Target sequence: MGGGMACEFVATHANVRGLLLYGTFPGCDLSRRKDLAVTLIYGTQDAVITPAMVTSARSKLPMQTRYVEISGGTHSFFGDYGPQDGDGQATISREEARLQILKASHVLFQQLEP

Starting binder sequence: QRPLVALQFSVGGRPGAVFFEISPKDLGRISVEDVDEAFDRLREAMKGKGLEAFNTPRERIKEVVRLTNQ

Backbone model:
Amino acid sequence: MGGGMACEFVATHANVRGLLLYGTFPGCDLSRRKDLAVTLIYGTQDAVITPAMVTSARSKLPMQTRYVEISGGTHSFFGDYGPQDGDGQATISREEARLQILKASHVLFQQLEP
Amino acid sequence: QRPLVALQFSVGGRPGAVFFEISPKDLGRISVEDVDEAFDRLREAMKGKGLEAFNTPRERIKEVVRLTNQ
Repeated sequence: MGGGMACEFVATHANVRGLLLYGTFPGCDLSRRKDLAVTLIYGTQDAVITPAMVTSARSKLPMQTRYVEISGGTHSFFGDYGPQDGDGQATISREEARLQILKASHVLFQQLEP
Repeated sequence: QRPLVALQFSVGGRPGAVFFEISPKDLGRISVEDVDEAFDRLREAMKGKGLEAFNTPRERIKEVVRLTNQ
């Protein structure tokens, strides 16, 4: 499902209780979803979805959103591609980034436990 | 209805999203099979668009689910 349509579903369906964003930002305005637990994970060396883009997207996310910055991480750490044209240079290992991504994702799932 | 969790990601500038059902039953959990099913649906929906790059987010979420279910 494309980014704009998936985001619109989240915006309009209260039964979506959590949103986990891997190296991306929403394609619509979710700022009114006061009951949505959101975690946005991004890398400082991501040159595809840059930290500046994430900063610009904060107004589209609810105030309780957690932003998890992976110092030294690139865009490719969220996908199956190796280094790609237009991405930055990593300063940490893929495994170190994996552990940070796991930790941040787990915190979100814990927030959603009954 | 049933609670959901959404994962949204971008791989090479191509957006993707999957939704996981959180059971309203006593378990209240997403299973590893639910994750695989959701990503299989995404793969089918993206078929013909040259996208096979979603294995990493799939494996990340499966790790989280295993940890959460311990």

The target was an alpha/beta hydrolase fold-5 domain-containing protein from Reticulibacter mediterranei, and the binder a 70-residue miniprotein. The binder's first strand paired with the target's backbone from Asn15 to Tyr22, while its second strand lay against the target's Phe9 and Val10. Its second helix crossed the target's Tyr22 and a helical face running from Arg94 to Phe109. All structures and binding outcomes here came from computational prediction, not measurement.

Each candidate was compared with the template, the best design up to that point.

## Candidate 1

The binder was altered by Pro57Ile, which tightened its predicted grip and made this the template. Both residues rested against the target's Tyr22. Isoleucine probably suited the second helix better, offering a greasy side chain and the backbone NH that proline lacks.

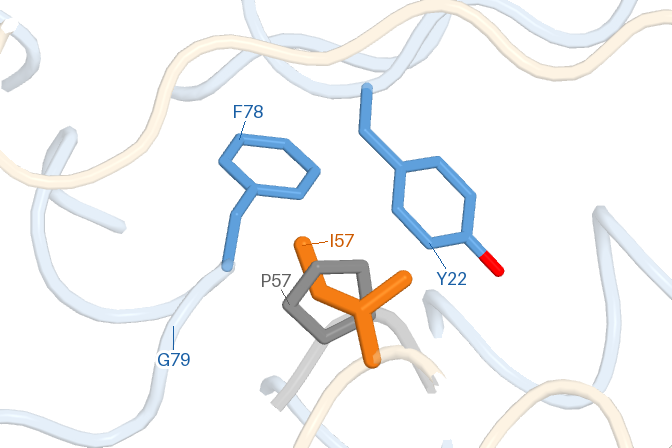
Pro57Ile near the target's Tyr22, Phe78 and Gly79, with the old side chain gray, the new one orange and target residues blue. Dashes in these pictures mark polar contacts in a single prediction; only those that persist from model to model count as bonds in the text.

## Candidate 2

The Gln1Phe/Gly13Ala/Leu67Ala edits compromised predicted affinity and were dropped. Leu67 had covered the target's Leu102 and His106, whereas alanine only grazed His106. Phe1 also gave up a hydrogen bond to the target's Asn15, and Ala13 made no lasting contact. Either the smaller helix side chain or the missing bond could have contributed.

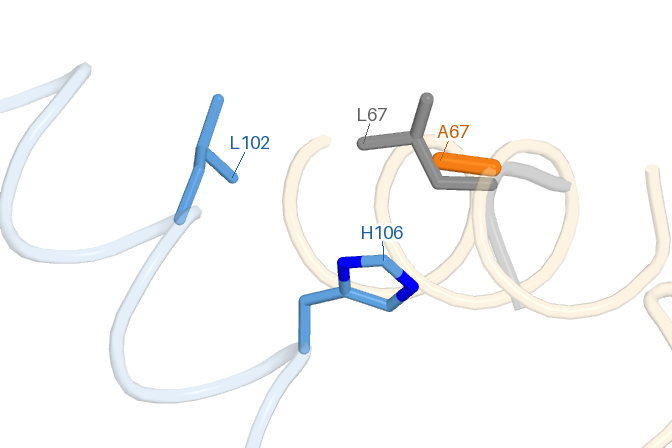
Leu67Ala beside the target's Leu102 and His106.

## Candidate 3

The Pro15Phe/Ala53Asn variant was predicted to bind less tightly than the template, which stayed. Phe15 lay against the target's Gly2 and Gly3, and Asn53 hydrogen-bonded to its Asp80 backbone, where the old residues had made only glancing contacts. The binder's Arg60 lost a bond to the target's Phe77, but the contacts did not clearly explain the decline.

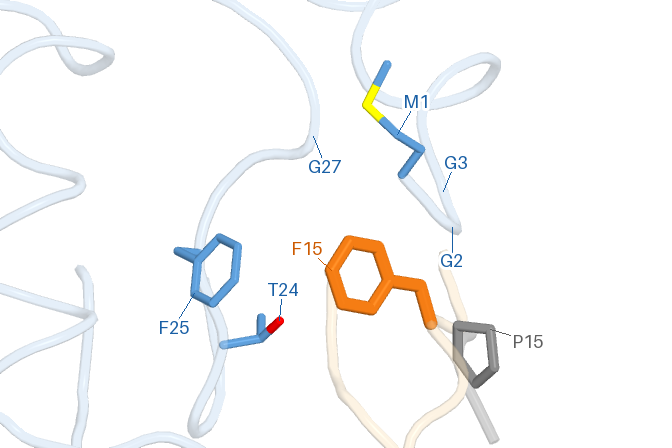
Pro15Phe near the target's Gly2, Gly3 and Phe25.

## Candidate 4

With Leu4Tyr/Glu52Lys/Arg60Asp, predicted binding improved, and all three edits were kept. Arg60, in the second helix, had bonded to the backbone of the target's Phe77 and Phe78. Aspartate instead formed salt bridges with the target's Arg94 and Arg98. Bringing acid to this basic patch was the likeliest benefit, though it was not isolated. Tyr4 preserved the strand pairing but lost the target's Phe9, and Lys52 made no lasting contact.

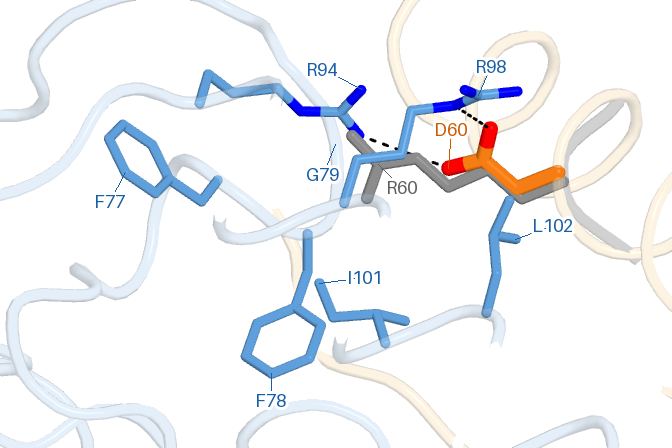
Arg60Asp among the target's Phe78, Arg94, Arg98 and Leu102.

## Candidate 5

With Pro3Arg/Ser10Asn/Gly16Leu in place, the binder plausibly bound better in the model, and it became the template. Asn10, on the first strand, kept serine's backbone bond to the target's His75, nestled against that residue and added a backbone bond to Tyr81. The binder's Pro15 also gained backbone pairing with the target's Gly3. Leu16 made only slight contact, and Arg3 brought like charge near the target's Arg17, so the added hydrogen bonding seemed the more probable help.

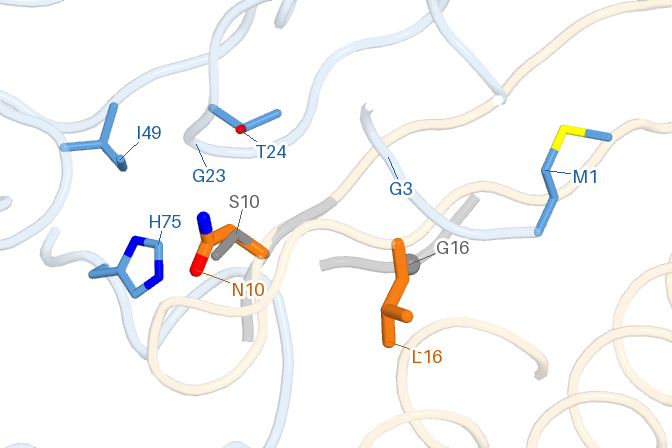
Ser10Asn and Gly16Leu with the target's Met1, Gly3 and His75.

## Candidate 6

The binder was altered by Pro15Phe alone, which left its predicted grip about as it was and the template unchanged. The backbone bond to the target's Gly3 survived, while the ring settled against its Phe25 and the binder's Gln8 lost its bond there. One contact may simply have replaced another.

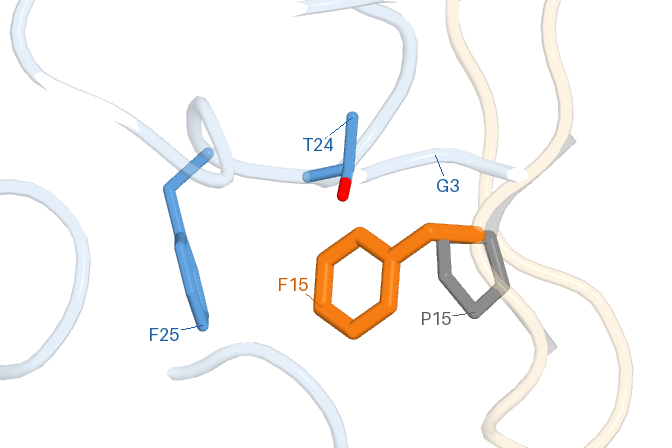
Pro15Phe beside the target's Gly3, Thr24 and Phe25.

## Candidate 7

The Arg3Asn/Phe19Ile/Glu63Val edits lowered predicted affinity and were rejected. On the second strand, Phe19 had spanned the target's Met1, Ala6, Phe9, Val10 and Val16; isoleucine only brushed Phe9. Val63 gave up a salt bridge to the target's Arg98, and the binder shifted. These losses apparently outweighed Asn3's new hydrogen bond to the target's Arg17.

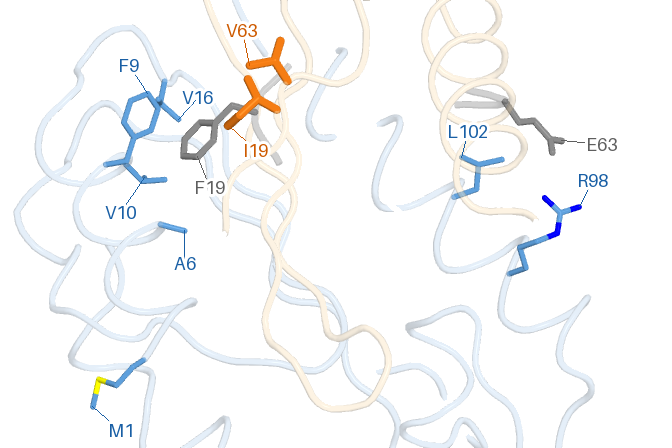
Phe19Ile and Glu63Val with the target's Phe9, Val10, Val16 and Arg98.

## Candidate 8

The Phe9Trp/Val11Ile/Glu63Pro variant was expected to bind less tightly than the template and was set aside. Trp9 leaned more fully on the target's Tyr22, and Ile11 kept valine's contact with its Tyr81. Pro63, however, removed the salt bridge to the target's Arg98 and may have distorted the helix. The binder again moved.

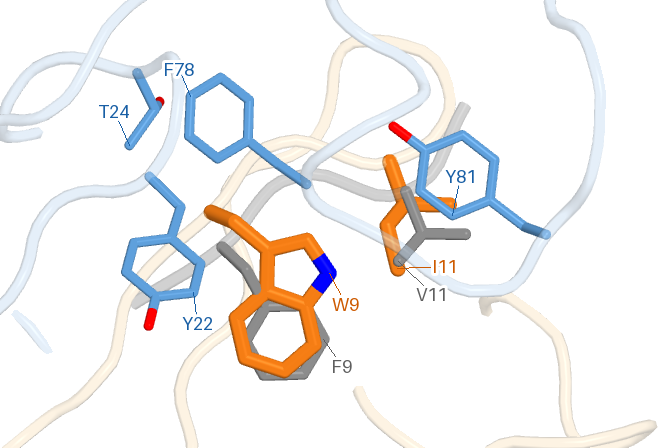
Phe9Trp and Val11Ile near the target's Tyr22, Thr24 and Tyr81.

## Candidate 9

With Gln8Glu, predicted binding held steady, and the template stayed. Glutamate kept the backbone pairing with the target's Leu20 and Tyr22 but lost glutamine's hydrogen bond to its Phe25 backbone, which therefore appeared dispensable.

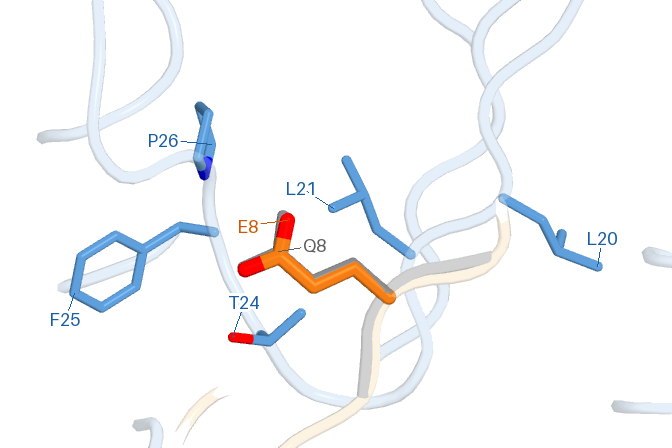
Gln8Glu beside the target's Leu20, Leu21, Thr24 and Phe25.

## Candidate 10

With Gln8Ile/Leu27Val in place, the binder plausibly bound about the same in the model, so neither edit was adopted. Ile8 traded the bond to the target's Phe25 for contact with its Leu19, and Val27 sat closer against its Pro114. The backbone pairing persisted, suggesting that it mattered more at position 8 than the side chain did.

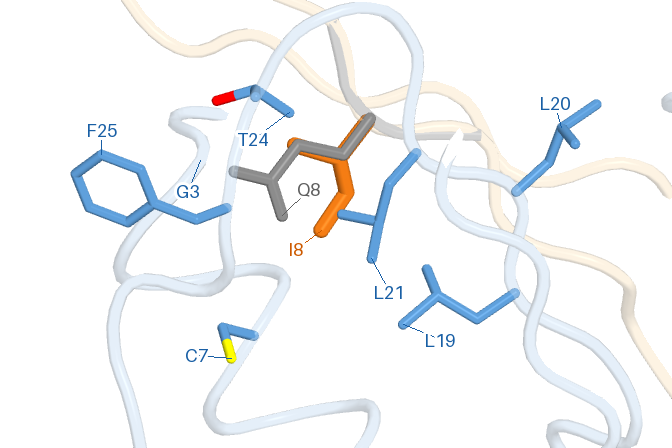
Gln8Ile near the target's Leu19, Leu21 and Thr24.

## Candidate 11

The binder was altered by Pro15Thr/Ile22Leu/Phe54Leu, which tightened its predicted grip and gave a new template. Thr15 retained proline's contacts with the target's Gly3, and Leu22 reached the target's Leu112 as well as Arg17. Position 54 remained off the interface. Threonine's liking for strands and leucine's extra hydrophobic contact were both possible contributors.

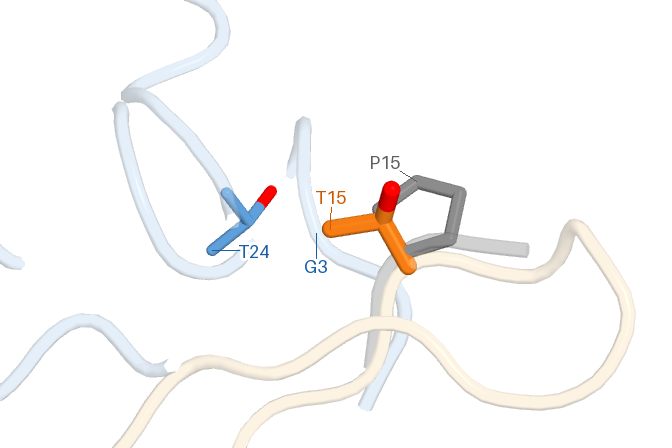
Pro15Thr beside the target's Gly3 and Thr24.

## Candidate 12

The Leu22Arg/Asp60Ser/Val64Glu edits severely compromised predicted affinity and were discarded. No reliable binding arrangement emerged, leaving only the old contacts as a guide. Val64 had sat among the target's Leu102, Ser105, His106 and Phe109, probably a poor place for a charge. Serine could not replace Asp60's salt bridge to the target's Arg98, and Arg22 risked repelling its Arg17.

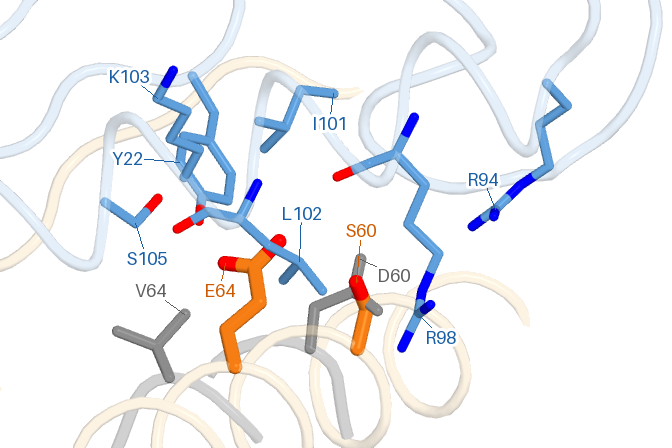
Val64Glu and Asp60Ser, laid onto the template's pose, near the target's Arg94, Arg98, Leu102 and Ser105.

## Candidate 13

The Arg2Lys/Arg3Lys/Ala17His variant was predicted to bind about as tightly as the template, which was retained. The lysines preserved the positive charges and their contacts with the target's Asn15 and Arg17. His17 exchanged a backbone bond to the target's Met1 for contact with its Gly3 and Ala6, apparently an even trade.

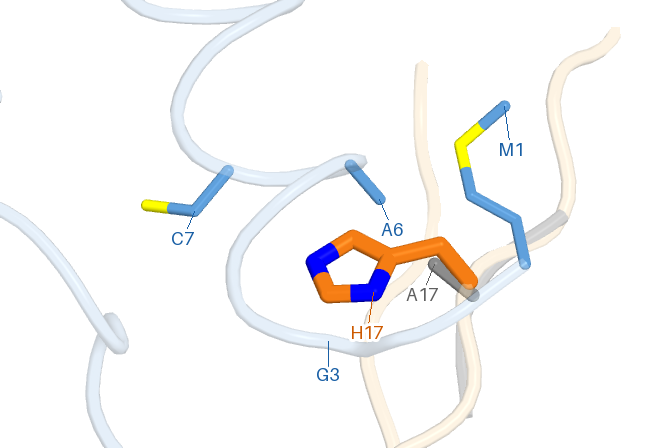
Ala17His near the target's Met1, Gly3 and Ala6.

## Candidate 14

With Leu27Gly/Gly50Tyr, predicted binding improved, and both edits were carried forward. Gly27, in a loop, only grazed the target's Pro114, much as leucine had, and Tyr50 made no lasting contact. Elsewhere, the binder's Asn10 gained hydrogen bonds to the target's His75. Any benefit was probably indirect, since the edited residues' contacts did not explain it.

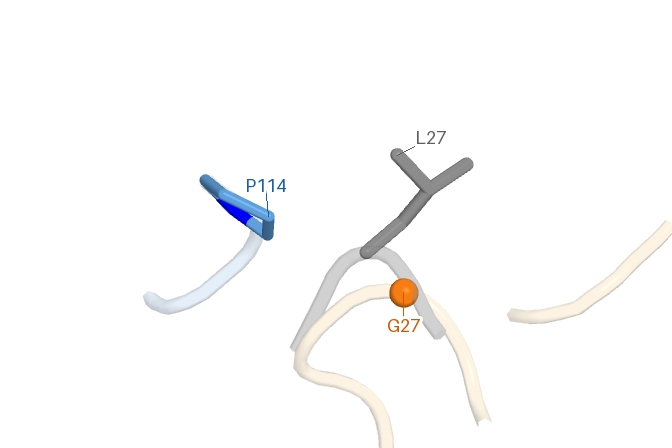
Leu27Gly beside the target's Pro114.

## Candidate 15

With Phe9Met/Phe19Leu/Ile61Phe in place, the binder plausibly bound worse in the model, and the template stood. Leu19 kept the target's Phe9 but lost Ala6, Val10 and Val16, again suggesting that an aliphatic side chain could not cover this patch. Phe61 left the target's Tyr22 for Leu20 and Phe109, while Met9 stayed as peripheral as its predecessor.

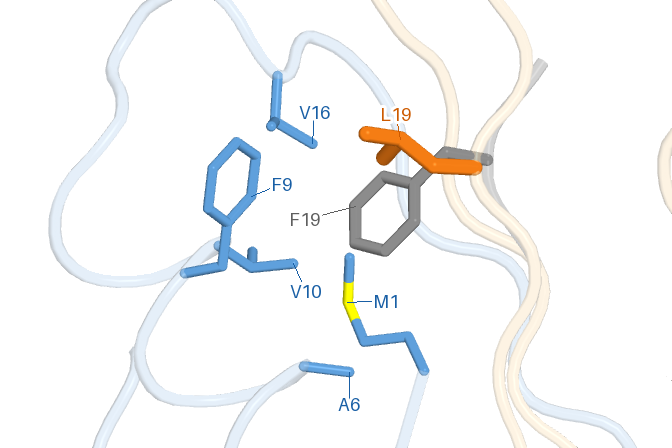
Phe19Leu against the target's Ala6, Phe9, Val10 and Val16.

## Candidate 16

The binder was altered by Gly27Asn, which kept its predicted grip much as it was, and the edit was not adopted. Asparagine, like glycine, merely skimmed the target's Pro114, so this loop position seemed to contribute little directly.

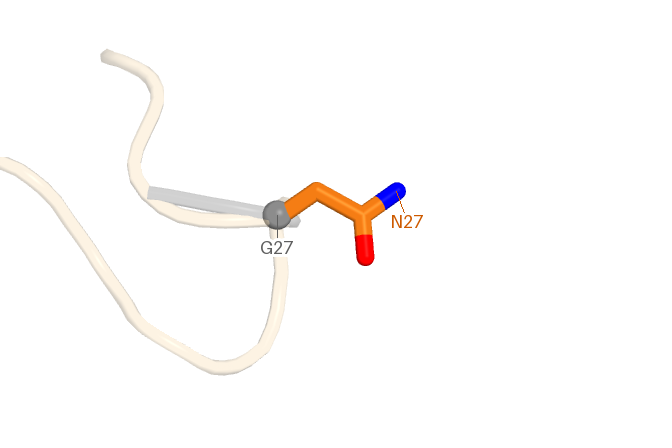
Gly27Asn, with no target residue close enough to be drawn.

## Candidate 17

The Phe9Arg/Gly27Tyr/Ile61Leu edits sharply reduced predicted affinity and were rejected. The model found no dependable placement for the binder. Phe9 had only brushed the target's Tyr22 and Thr24, but a charge there might have disturbed the binder's own fold. Ile61 had rested on the target's Tyr22, and Gly27 had been peripheral. No single cause could be assigned.

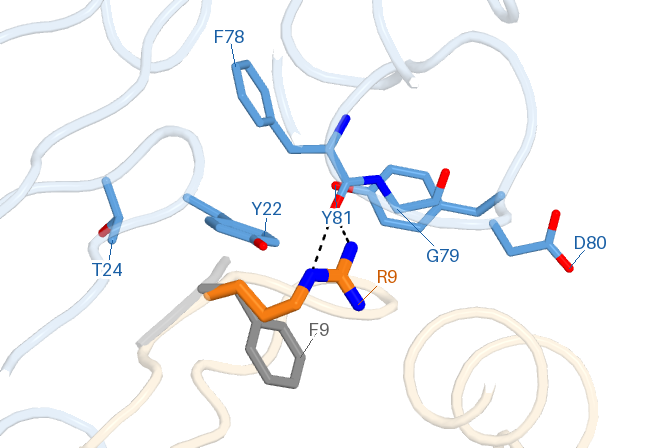
Phe9Arg near the target's Tyr22, Thr24 and Tyr81.

## The final design

Candidate 14 was the best overall and was predicted to bind far better than the start. It combined the edits of candidates 1, 4, 5, 11 and 14.

Final binder sequence: QRRYVALQFNVGGRTLAVFFELSPKDGGRISVEDVDEAFDRLREAMKGKYLKALNTIREDIKEVVRLTNQ

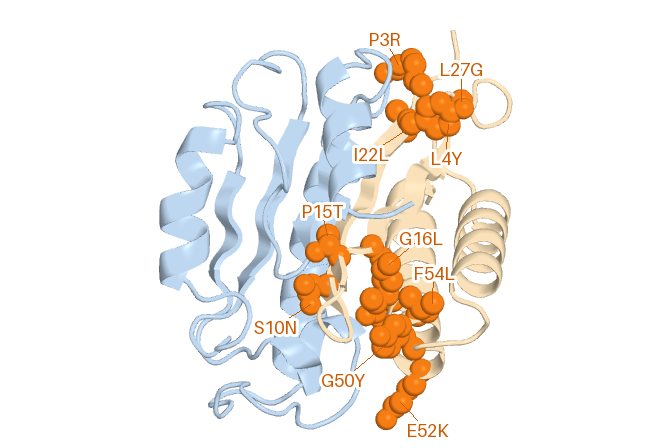
The final complex, with the target pale blue, the binder pale orange and side chains that differ from the start as orange spheres.

The predictions favored a binder whose positions 4, 6 and 8 paired backbone to backbone with the target from Asn15 to Tyr22, with Asn10 hydrogen-bonding to the target's His75 and Tyr81. They favored an aromatic ring at binder position 19 over the target's Ala6, Phe9, Val10 and Val16. Along the helix, they favored isoleucines at 57 and 61 against the target's Tyr22, aspartate at 60 facing its Arg94 and Arg98, valine at 64 by its Leu102 and Phe109, and leucine at 67 by its His106. Binder positions 8, 15 and 27 tolerated several side chains.

The changes to avoid were inferred from combined edits and so were less certain: smaller side chains at binder positions 19 or 67, charge at 9 or 64, arginine at 22, and loss of the acids at 60 or 63.